# Reading a nanobody interface with the protease inhibitor Inh, swap by swap

The target is the protease inhibitor Inh from Microvirga, possibly one domain of it: MTASTRTMGSLLLAAVLLGGTGSPAGAASLSELQGAWVINSAQCSDVFTKRSGRFAFRPGKRNADTSFIINGSRIQGARATCTLASEKQTADGLKAVLDCSSRMMVGALPVTFRTPGPNTIVKFDPDFPDLTATFTRCN

The starting binder is a 115-residue nanobody: QVQLVESGGGLVQAGGSLRLSCAASGFDIREFSVAWYRQAPGKEREWVAAIFENGDSTKYADSVKGRFTISRDNAKNTVYLQMNSLKPEDTAVYYCYVFLMFNYWGQGTQVTVSA

Co-folded model of the target and the binder:
């Protein structure tokens, strides 16, 4: 593969040029994060049904507490419903305040996300950034 | 359903020790980061210690390093906080927390350290 070797510098430069990249820019708003999301290795079909392109929680669910659906400004958990109150893109990620209700709580929920790719949310504690939860978009 | 139940708090003299327990259900503690937080009266809740998923990595707040140890027992699905050399400033309600999208906090367990 002499052409591969002779052009390795060029191919490496082309790969570097193509790899001009770091991860895509993080999400600027919740509108970029629409869809259903599962944590870690959870399977989307175990948590959600999909009908006419829309996700809903399975009845009698497993792993539902670890998952959520973003639809418009609404973030729906298995036991909580939240609506986006404010959001701001920052150097550290997307910061949002959600107004949440459930049987056990009503109130503001601040959240901070990194979005290293279009199908990944990393929620973190800004006071302890190594404490994270990683979510994957369902297709 | 995710639940965390804290226990093991109490009144102890300065210099003493306590072990807090966090019994988890509805998830496997091996697969998630689990942390202890505390809240003293009139203060904001602060993180204390964390044990990260797949288990041997831990991290501590500077105020507790060398005195507190977080650990887990996978067979019991339980996370522990061993607190040694306790000081009055460690007095707080201690909460166990699994880091998810929504907050799942228990009632906590009170630790009171007398001078």
């Amino acid at each position: 593969m002499t052409a591969s070797t002779r052009t390795m510098g060029s191919l490496l430069l082309a790969a570097v040029l193509l790899g001009g990249t770091g991860s895509p820019a993080g999400a600027a708003s919740l509108s970029e994060l629409q869809g259903a999301w599962v944590i870690n290795s959870a399977q989307c079909s175990d948590v959600f049904t999909k009908r006419s392109g829309r996700f809903a929680f399975r009845p009698g669910k497993r792993n539902a507490d670890t998952s959520f659906i973003i639809n418009g400004s609404r973030i729906q958990g298995a036991r909580a419903t939240c609506t986006l109150a404010s959001e701001k893109q920052t150097a550290d990620g997307l910061k949002a305040v959600l107004d949440c209700s459930s049987r056990m709580m009503v109130g503001a929920l601040p959240v901070t996300f990194r979005t290293p790719g279009p199908n990944t949310i990393v929620k973190f504690d800004p006071d302890f950034p190594d404490l994270t939860a990683t979510f994957t978009r369902c297709n | 359903q995710v639940q965390l139940v804290e226990s093991g708090g109490g009144l102890v003299q300065a210099g003493g020790s306590l072990r807090l327990s966090c019994a988890a259900s509805g998830f496997d503690i091996r697969e998630f980061s689990v942390a202890w937080y505390r809240q003293a009266p009139g203060k904001e809740r602060e993180w204390v210690a964390a044990i990260f998923e797949n288990g041997d990595s831990t991290k501590y707040a500077d105020s507790v390093k060398g005195r507190f140890t977080i650990s887990r027992d996978n067979a019991k699905n339980t996370v522990y906080l061993q607190m040694n050399s306790l000081k009055p400033e460690d007095t707080a309600v201690y909460y166990c927390y699994v880091f998810l999208m929504f907050n799942y906090w228990g009632q906590g367990t009170q630790v009171t350290v007398s001078a």

The site combines hydrophobic strand residues, including target Phe68, Phe113 and Phe135, with loops carrying Arg62, Asp65, Phe128 and Asp130. Numbering runs sequentially along each chain, without an antibody scheme. All structures and binding effects here are model predictions, not laboratory findings.

Every swap is in the binder, and each variant is compared with the working design, the best so far.

## S33T and L100R

Problem: What do S33T in CDR1 and L100R in CDR3 do?

Solution: Predicted binding is much weaker. Thr33 only grazes the target, as serine did. Arg100 keeps the backbone hydrogen bond to target Lys123 but loses leucine's packing on Thr66. A positive charge near that lysine may be unwelcome.

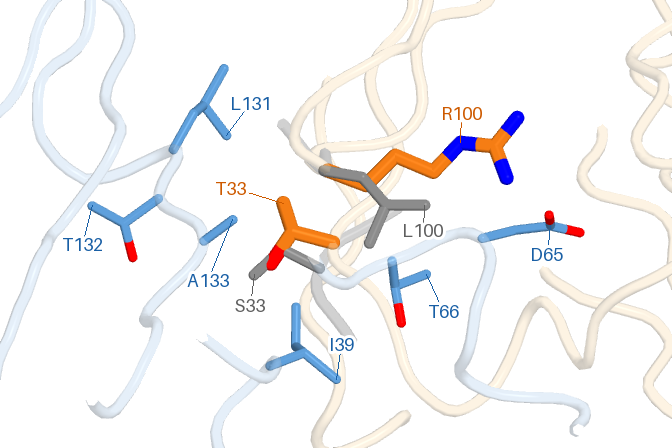
L100R and S33T with target Thr66, Leu131 and Thr132; old side chains are gray, new ones orange and target residues blue. The close-ups each come from a single predicted structure, whose polar contacts are dashed; the discussion ignores those that don't recur across predictions.

## F32N and F99L

Problem: How do F32N in CDR1 and F99L in CDR3 fare?

Solution: The score is essentially unchanged, and the working design stays. Asn32 gives up packing on target Ile39 and Thr66. Leu99 loses target Asp125 and Ala133 but still covers Lys123, Phe124, Leu131 and Thr132, perhaps enough to stand in for the ring.

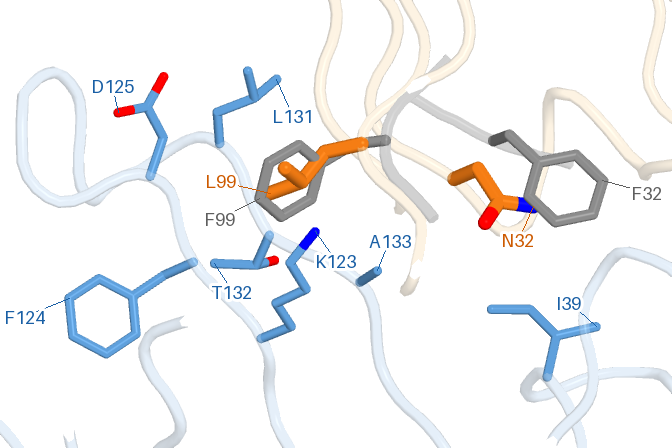
F99L and F32N with target Ile39, Lys123 and Leu131.

## F99S, L100D and F102W

Problem: What follows from F99S, L100D and F102W in CDR3?

Solution: The calculation disfavors them. Ser99 touches only target Leu131, where phenylalanine spanned a broad patch, and Asp100 no longer packs on Thr66. Trp102 retains most of the old ring's contacts, so the smaller residues are likelier culprits.

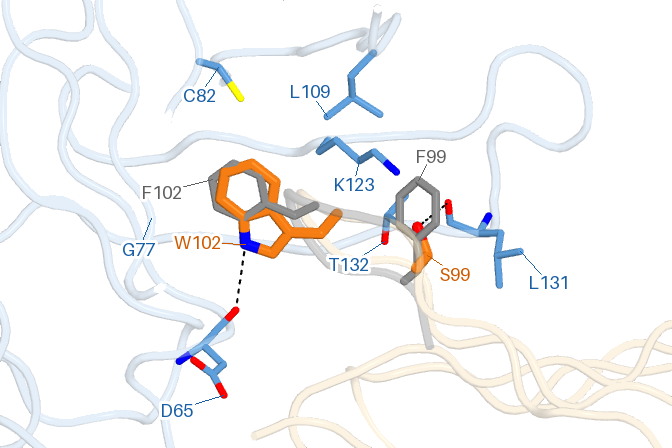
F102W and F99S with target Gly77, Cys82 and Leu131.

## F99N, M101Q and F102M

Problem: How does CDR3 take F99N, M101Q and F102M?

Solution: By the model, this variant is far less likely to bind. Asn99 trades packing for hydrogen bonds, Gln101 loses target Phe113, and Met102 leaves Phe68, Ile75 and Cys82. The new polar bonds apparently cannot replace hydrophobic burial.

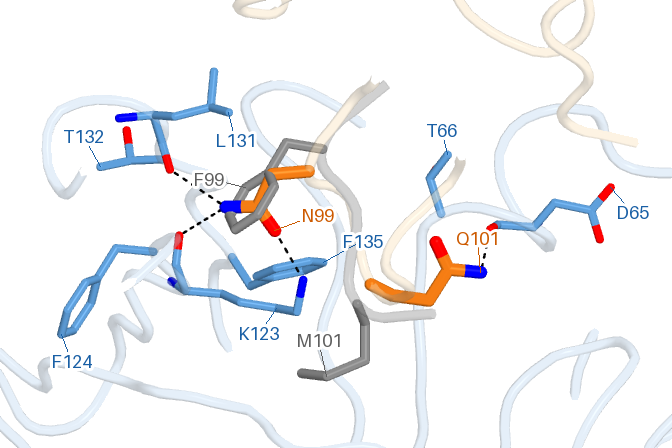
F99N and M101Q with target Asp65, Lys123 and Phe135.

## E31D, A50G and N103T

Problem: What about E31D, A50G and N103T, one in each CDR?

Solution: The trio is predicted to diminish binding. Asp31 exchanges a backbone hydrogen bond to target Asn40 for contact with Ser41. Gly50 lacks the methyl that met target Phe128, and Thr103 makes no lasting contact. Binder Tyr104 also lets go of target Asp65.

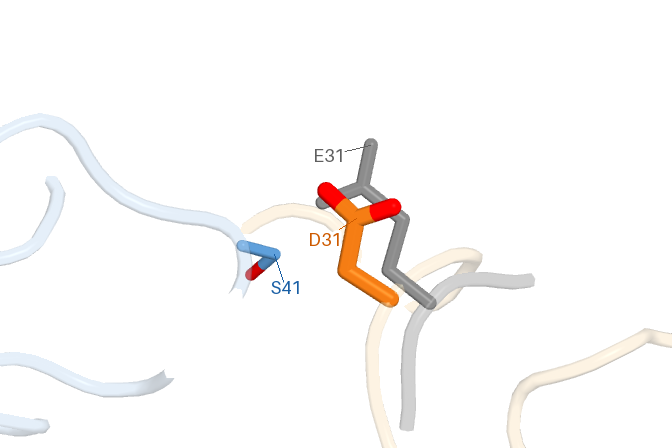
E31D with target Ser41.

## F52L and Y97F

Problem: What happens with F52L in CDR2 and Y97F in CDR3?

Solution: Predicted binding is stronger, and this becomes the working design. Leu52 keeps target Asp130 but loses Phe128, while Phe97 drops a marginal contact with Lys123. The gain may be indirect, since binder Ser33 and Glu53 now hydrogen-bond to target Thr132.

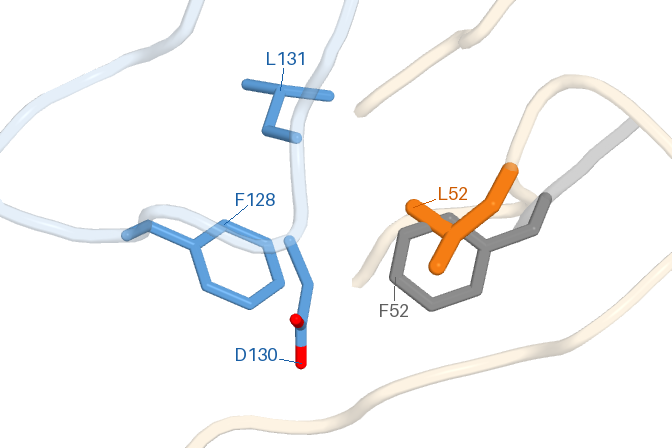
F52L with target Phe128, Asp130 and Leu131.

## L52F and M101L

Problem: How does reversing the CDR2 swap with L52F go alongside M101L in CDR3?

Solution: The pair is inferior by the score. Phe52 adds packing on target Phe128 and Leu131, and Leu101 matches methionine's contacts with Phe68 and Phe113. Neither explains the decline, though binder Glu53 loosens its hold on target Ala133 and Thr134.

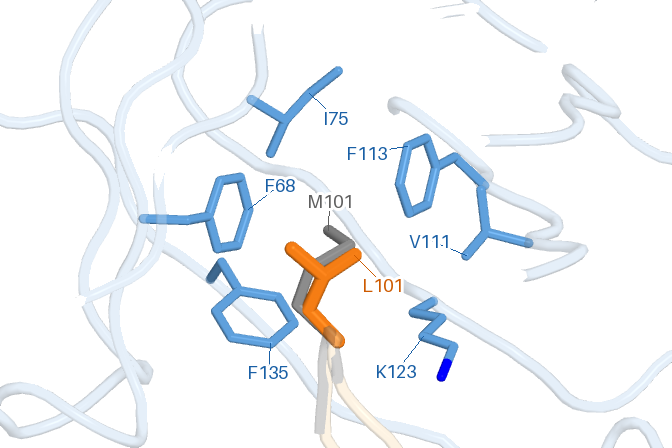
M101L with target Phe68, Phe113 and Lys123.

## E53H and F99S

Problem: What comes of E53H in CDR2 with F99S in CDR3?

Solution: The calculation strongly disfavors it. His53 loses glutamate's hydrogen bonds to target Asn40, Thr132 and Thr134. Ser99 offers a hydrogen bond to target Lys123 in place of all the ring's packing. Either loss could matter.

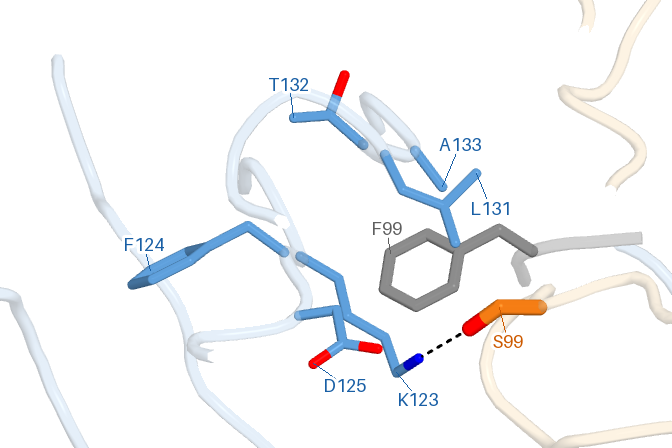
F99S with target Lys123, Phe124 and Leu131.

## G26R, A35S and F99S

Problem: And if F99S comes with G26R and A35S in CDR1?

Solution: Predicted binding is weaker. Arg26 puts a positive charge near target Arg79, inviting repulsion, and Ser35 merely brushes Leu131, where alanine packed. Ser99 again leaves its patch uncovered.

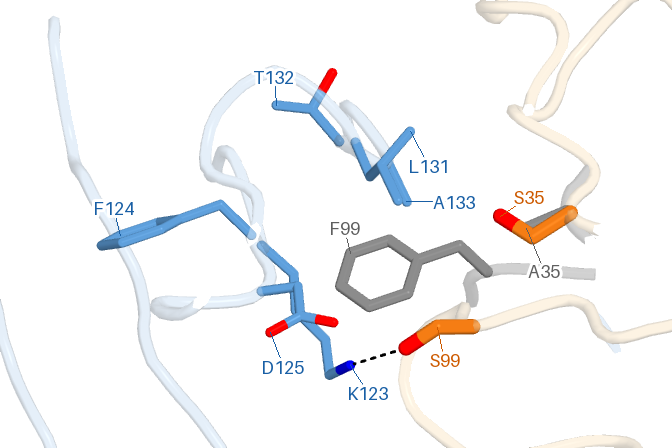
F99S and A35S with target Lys123, Leu131 and Thr132.

## L100D, M101D and F102V

Problem: What do L100D, M101D and F102V do to CDR3?

Solution: This variant is far less likely to bind, by the model, which cannot place it reliably. Its contacts are therefore uncertain. Met101 and Phe102 had both leaned on target Phe68, a surface that plausibly suits neither a carboxylate nor a short valine.

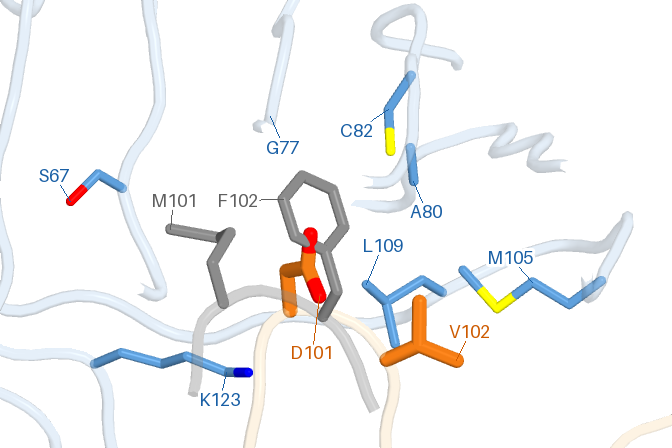
F102V and M101D with target Gly77, Cys82 and Lys123.

## E53H and Y104T

Problem: How does E53H in CDR2 pair with Y104T in CDR3?

Solution: The pair is predicted to diminish binding sharply. His53 again forfeits glutamate's hydrogen bonds. Thr104 seems too short to reach target Asp65, where tyrosine both packed and hydrogen-bonded to the backbone.

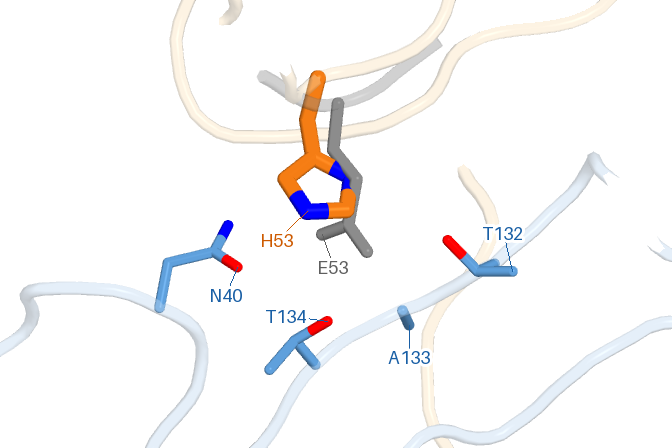
E53H with target Asn40, Thr132 and Thr134.

## S33E, F99T and L100M

Problem: What follows from S33E in CDR1 with F99T and L100M in CDR3?

Solution: The result is far inferior by the score. Glu33 adds contacts with target Leu131 and Thr132, and Met100 preserves leucine's. Suspicion falls on Thr99, which loses target Phe124, Asp125 and Ala133.

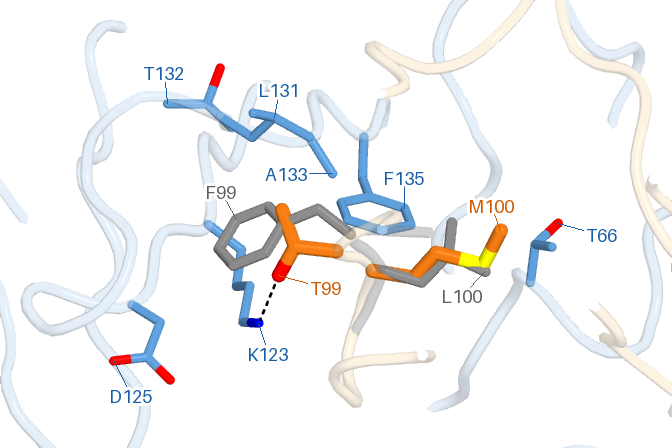
F99T and L100M with target Thr66, Lys123 and Leu131.

## S33D, E53H and L100A

Problem: How do S33D, E53H and L100A, one per CDR, fare?

Solution: They are predicted to boost binding, and all carry forward. Asp33 keeps the hydrogen bond to target Thr132's backbone and adds packing on Leu131. Ala100 loses target Thr66 but retains its backbone bond to Lys123. Binder Asp28 gains a salt bridge with target Arg62, and binder Met101 reaches Phe135.

His53 still makes little contact, which suggests that its partner swaps contributed to the earlier declines.

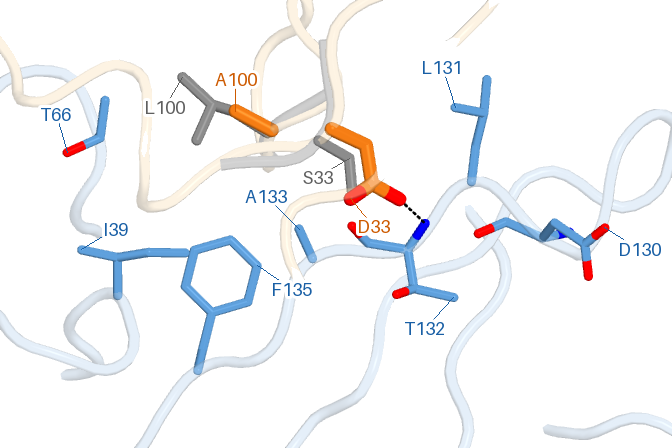
L100A and S33D with target Thr66, Leu131 and Thr132.

## E31D and L52F

Problem: What happens when E31D in CDR1 meets L52F in CDR2?

Solution: The calculation favors the pair, giving a new working design. Where glutamate only skimmed the surface, Asp31 packs on target Ile39 and hydrogen-bonds to Ser41. The larger Phe52 adds target Leu131 to its Asp130 contact. Both swaps appeared in disfavored variants, so context seems to matter.

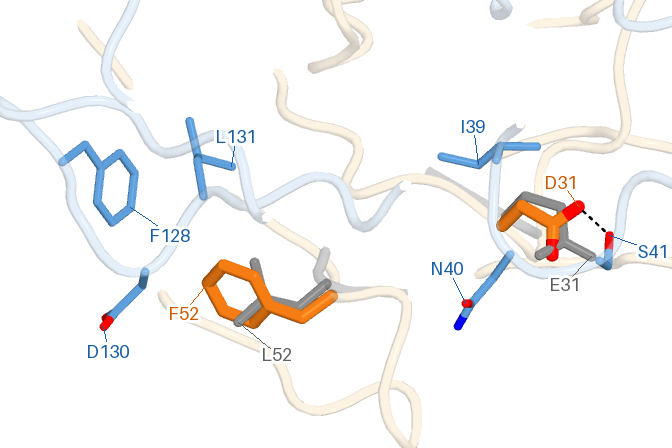
E31D and L52F with target Ile39, Ser41 and Leu131.

## F27N and F102W

Problem: What do F27N in CDR1 and F102W in CDR3 change?

Solution: Predicted binding holds about level, so neither is kept. Asn27 retains the backbone bond to target Arg62 but loses Thr66. Trp102 stays on target Gly77 and exchanges Cys82 and Leu109 for Phe68 and Ala80, suggesting room for either ring.

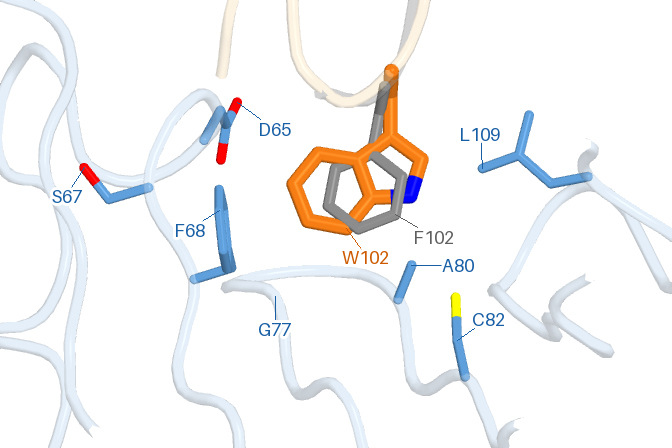
F102W with target Phe68, Gly77 and Ala80.

## F27Q and F99H

Problem: How about F27Q in CDR1 with F99H in CDR3?

Solution: Predicted binding is much weaker. Gln27 leaves target Arg62 and Thr66 for Asn63, and binder Gly26 loses its backbone bond to that asparagine. His99 keeps much of the packing and adds hydrogen bonds, but burying a polar ring may be costly.

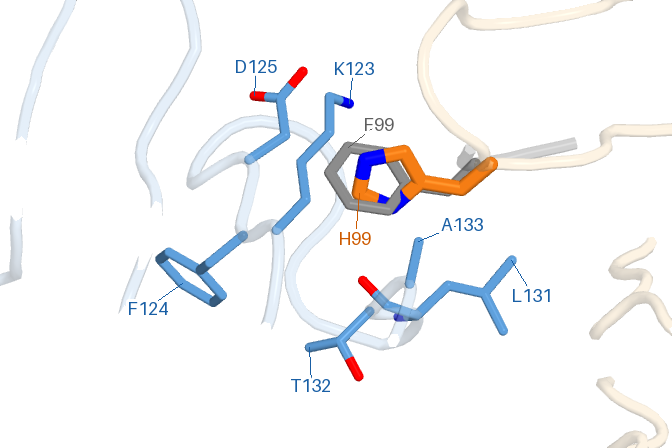
F99H with target Lys123, Phe124 and Leu131.

## D31Q and F32I

Problem: What comes of D31Q and F32I in CDR1?

Solution: The variant is less likely to bind, by the model. Gln31 trades packing on target Ile39 for hydrogen bonds to Asn40 and Asn63, while Ile32 keeps phenylalanine's partners. The salt bridge from binder Asp28 to target Arg62 disappears, a possible cause.

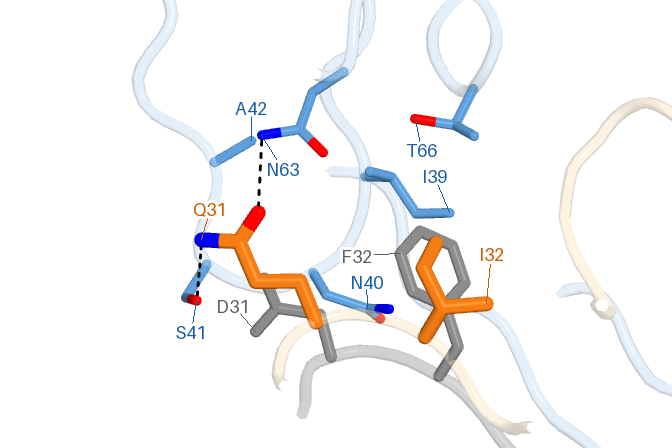
D31Q and F32I with target Ile39, Asn40 and Asn63.

## K59L and F99W

Problem: How do K59L in CDR2 and F99W in CDR3 fare?

Solution: They are inferior by the score. Leu59 still packs on target Phe128 but cannot form lysine's salt bridge with Asp130. Trp99 covers the same patch as phenylalanine, so the lost charge pair is the more visible cost.

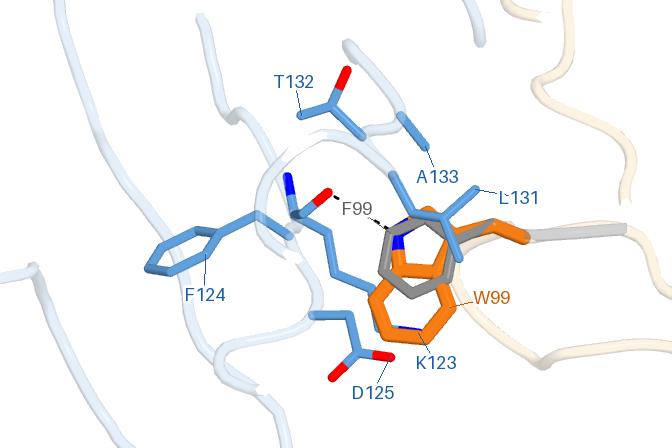
F99W with target Lys123, Phe124 and Ala133.

## The resulting design

The best design is the variant that added E31D and L52F: QVQLVESGGGLVQAGGSLRLSCAASGFDIRDFDVAWYRQAPGKEREWVAAIFHNGDSTKYADSVKGRFTISRDNAKNTVYLQMNSLKPEDTAVYYCFVFAMFNYWGQGTQVTVSA

It carries E31D, S33D, E53H, Y97F and L100A relative to the start, with Phe52 restored. Its predicted binding is far stronger, and its modelled interface is confident.

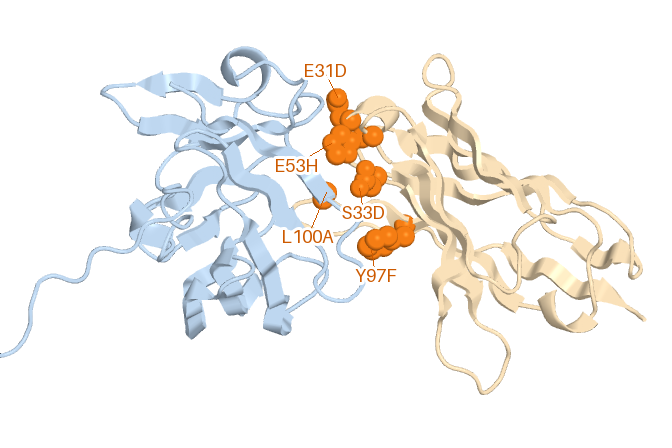
The final complex, with the target pale blue, the binder pale orange and side chains that differ from the start as orange spheres.

## What this target wants

Because swaps came in groups, these preferences are inferences. The predictions favor a hydrophobic CDR3: Phe99 across the target surface from Lys123 to Ala133, Met101 against Phe68, Phe113 and Phe135, and an aromatic ring at 102 near Gly77. Leucine at 99 and tryptophan at 102 appear tolerable. Position 100 can be small, since it bonds through its backbone.

Around that core, the predictions favor binder Asp28 and Lys59 for salt bridges with target Arg62 and Asp130, and binder Tyr104 against target Asp65. Short aspartates at binder 31 and 33 suit target Ser41 and Thr132 in the final context.

They disfavor small or polar residues at 99, polar residues at 101, shortening Tyr104, and arginine at 26 or 100, near the target's own positive charges.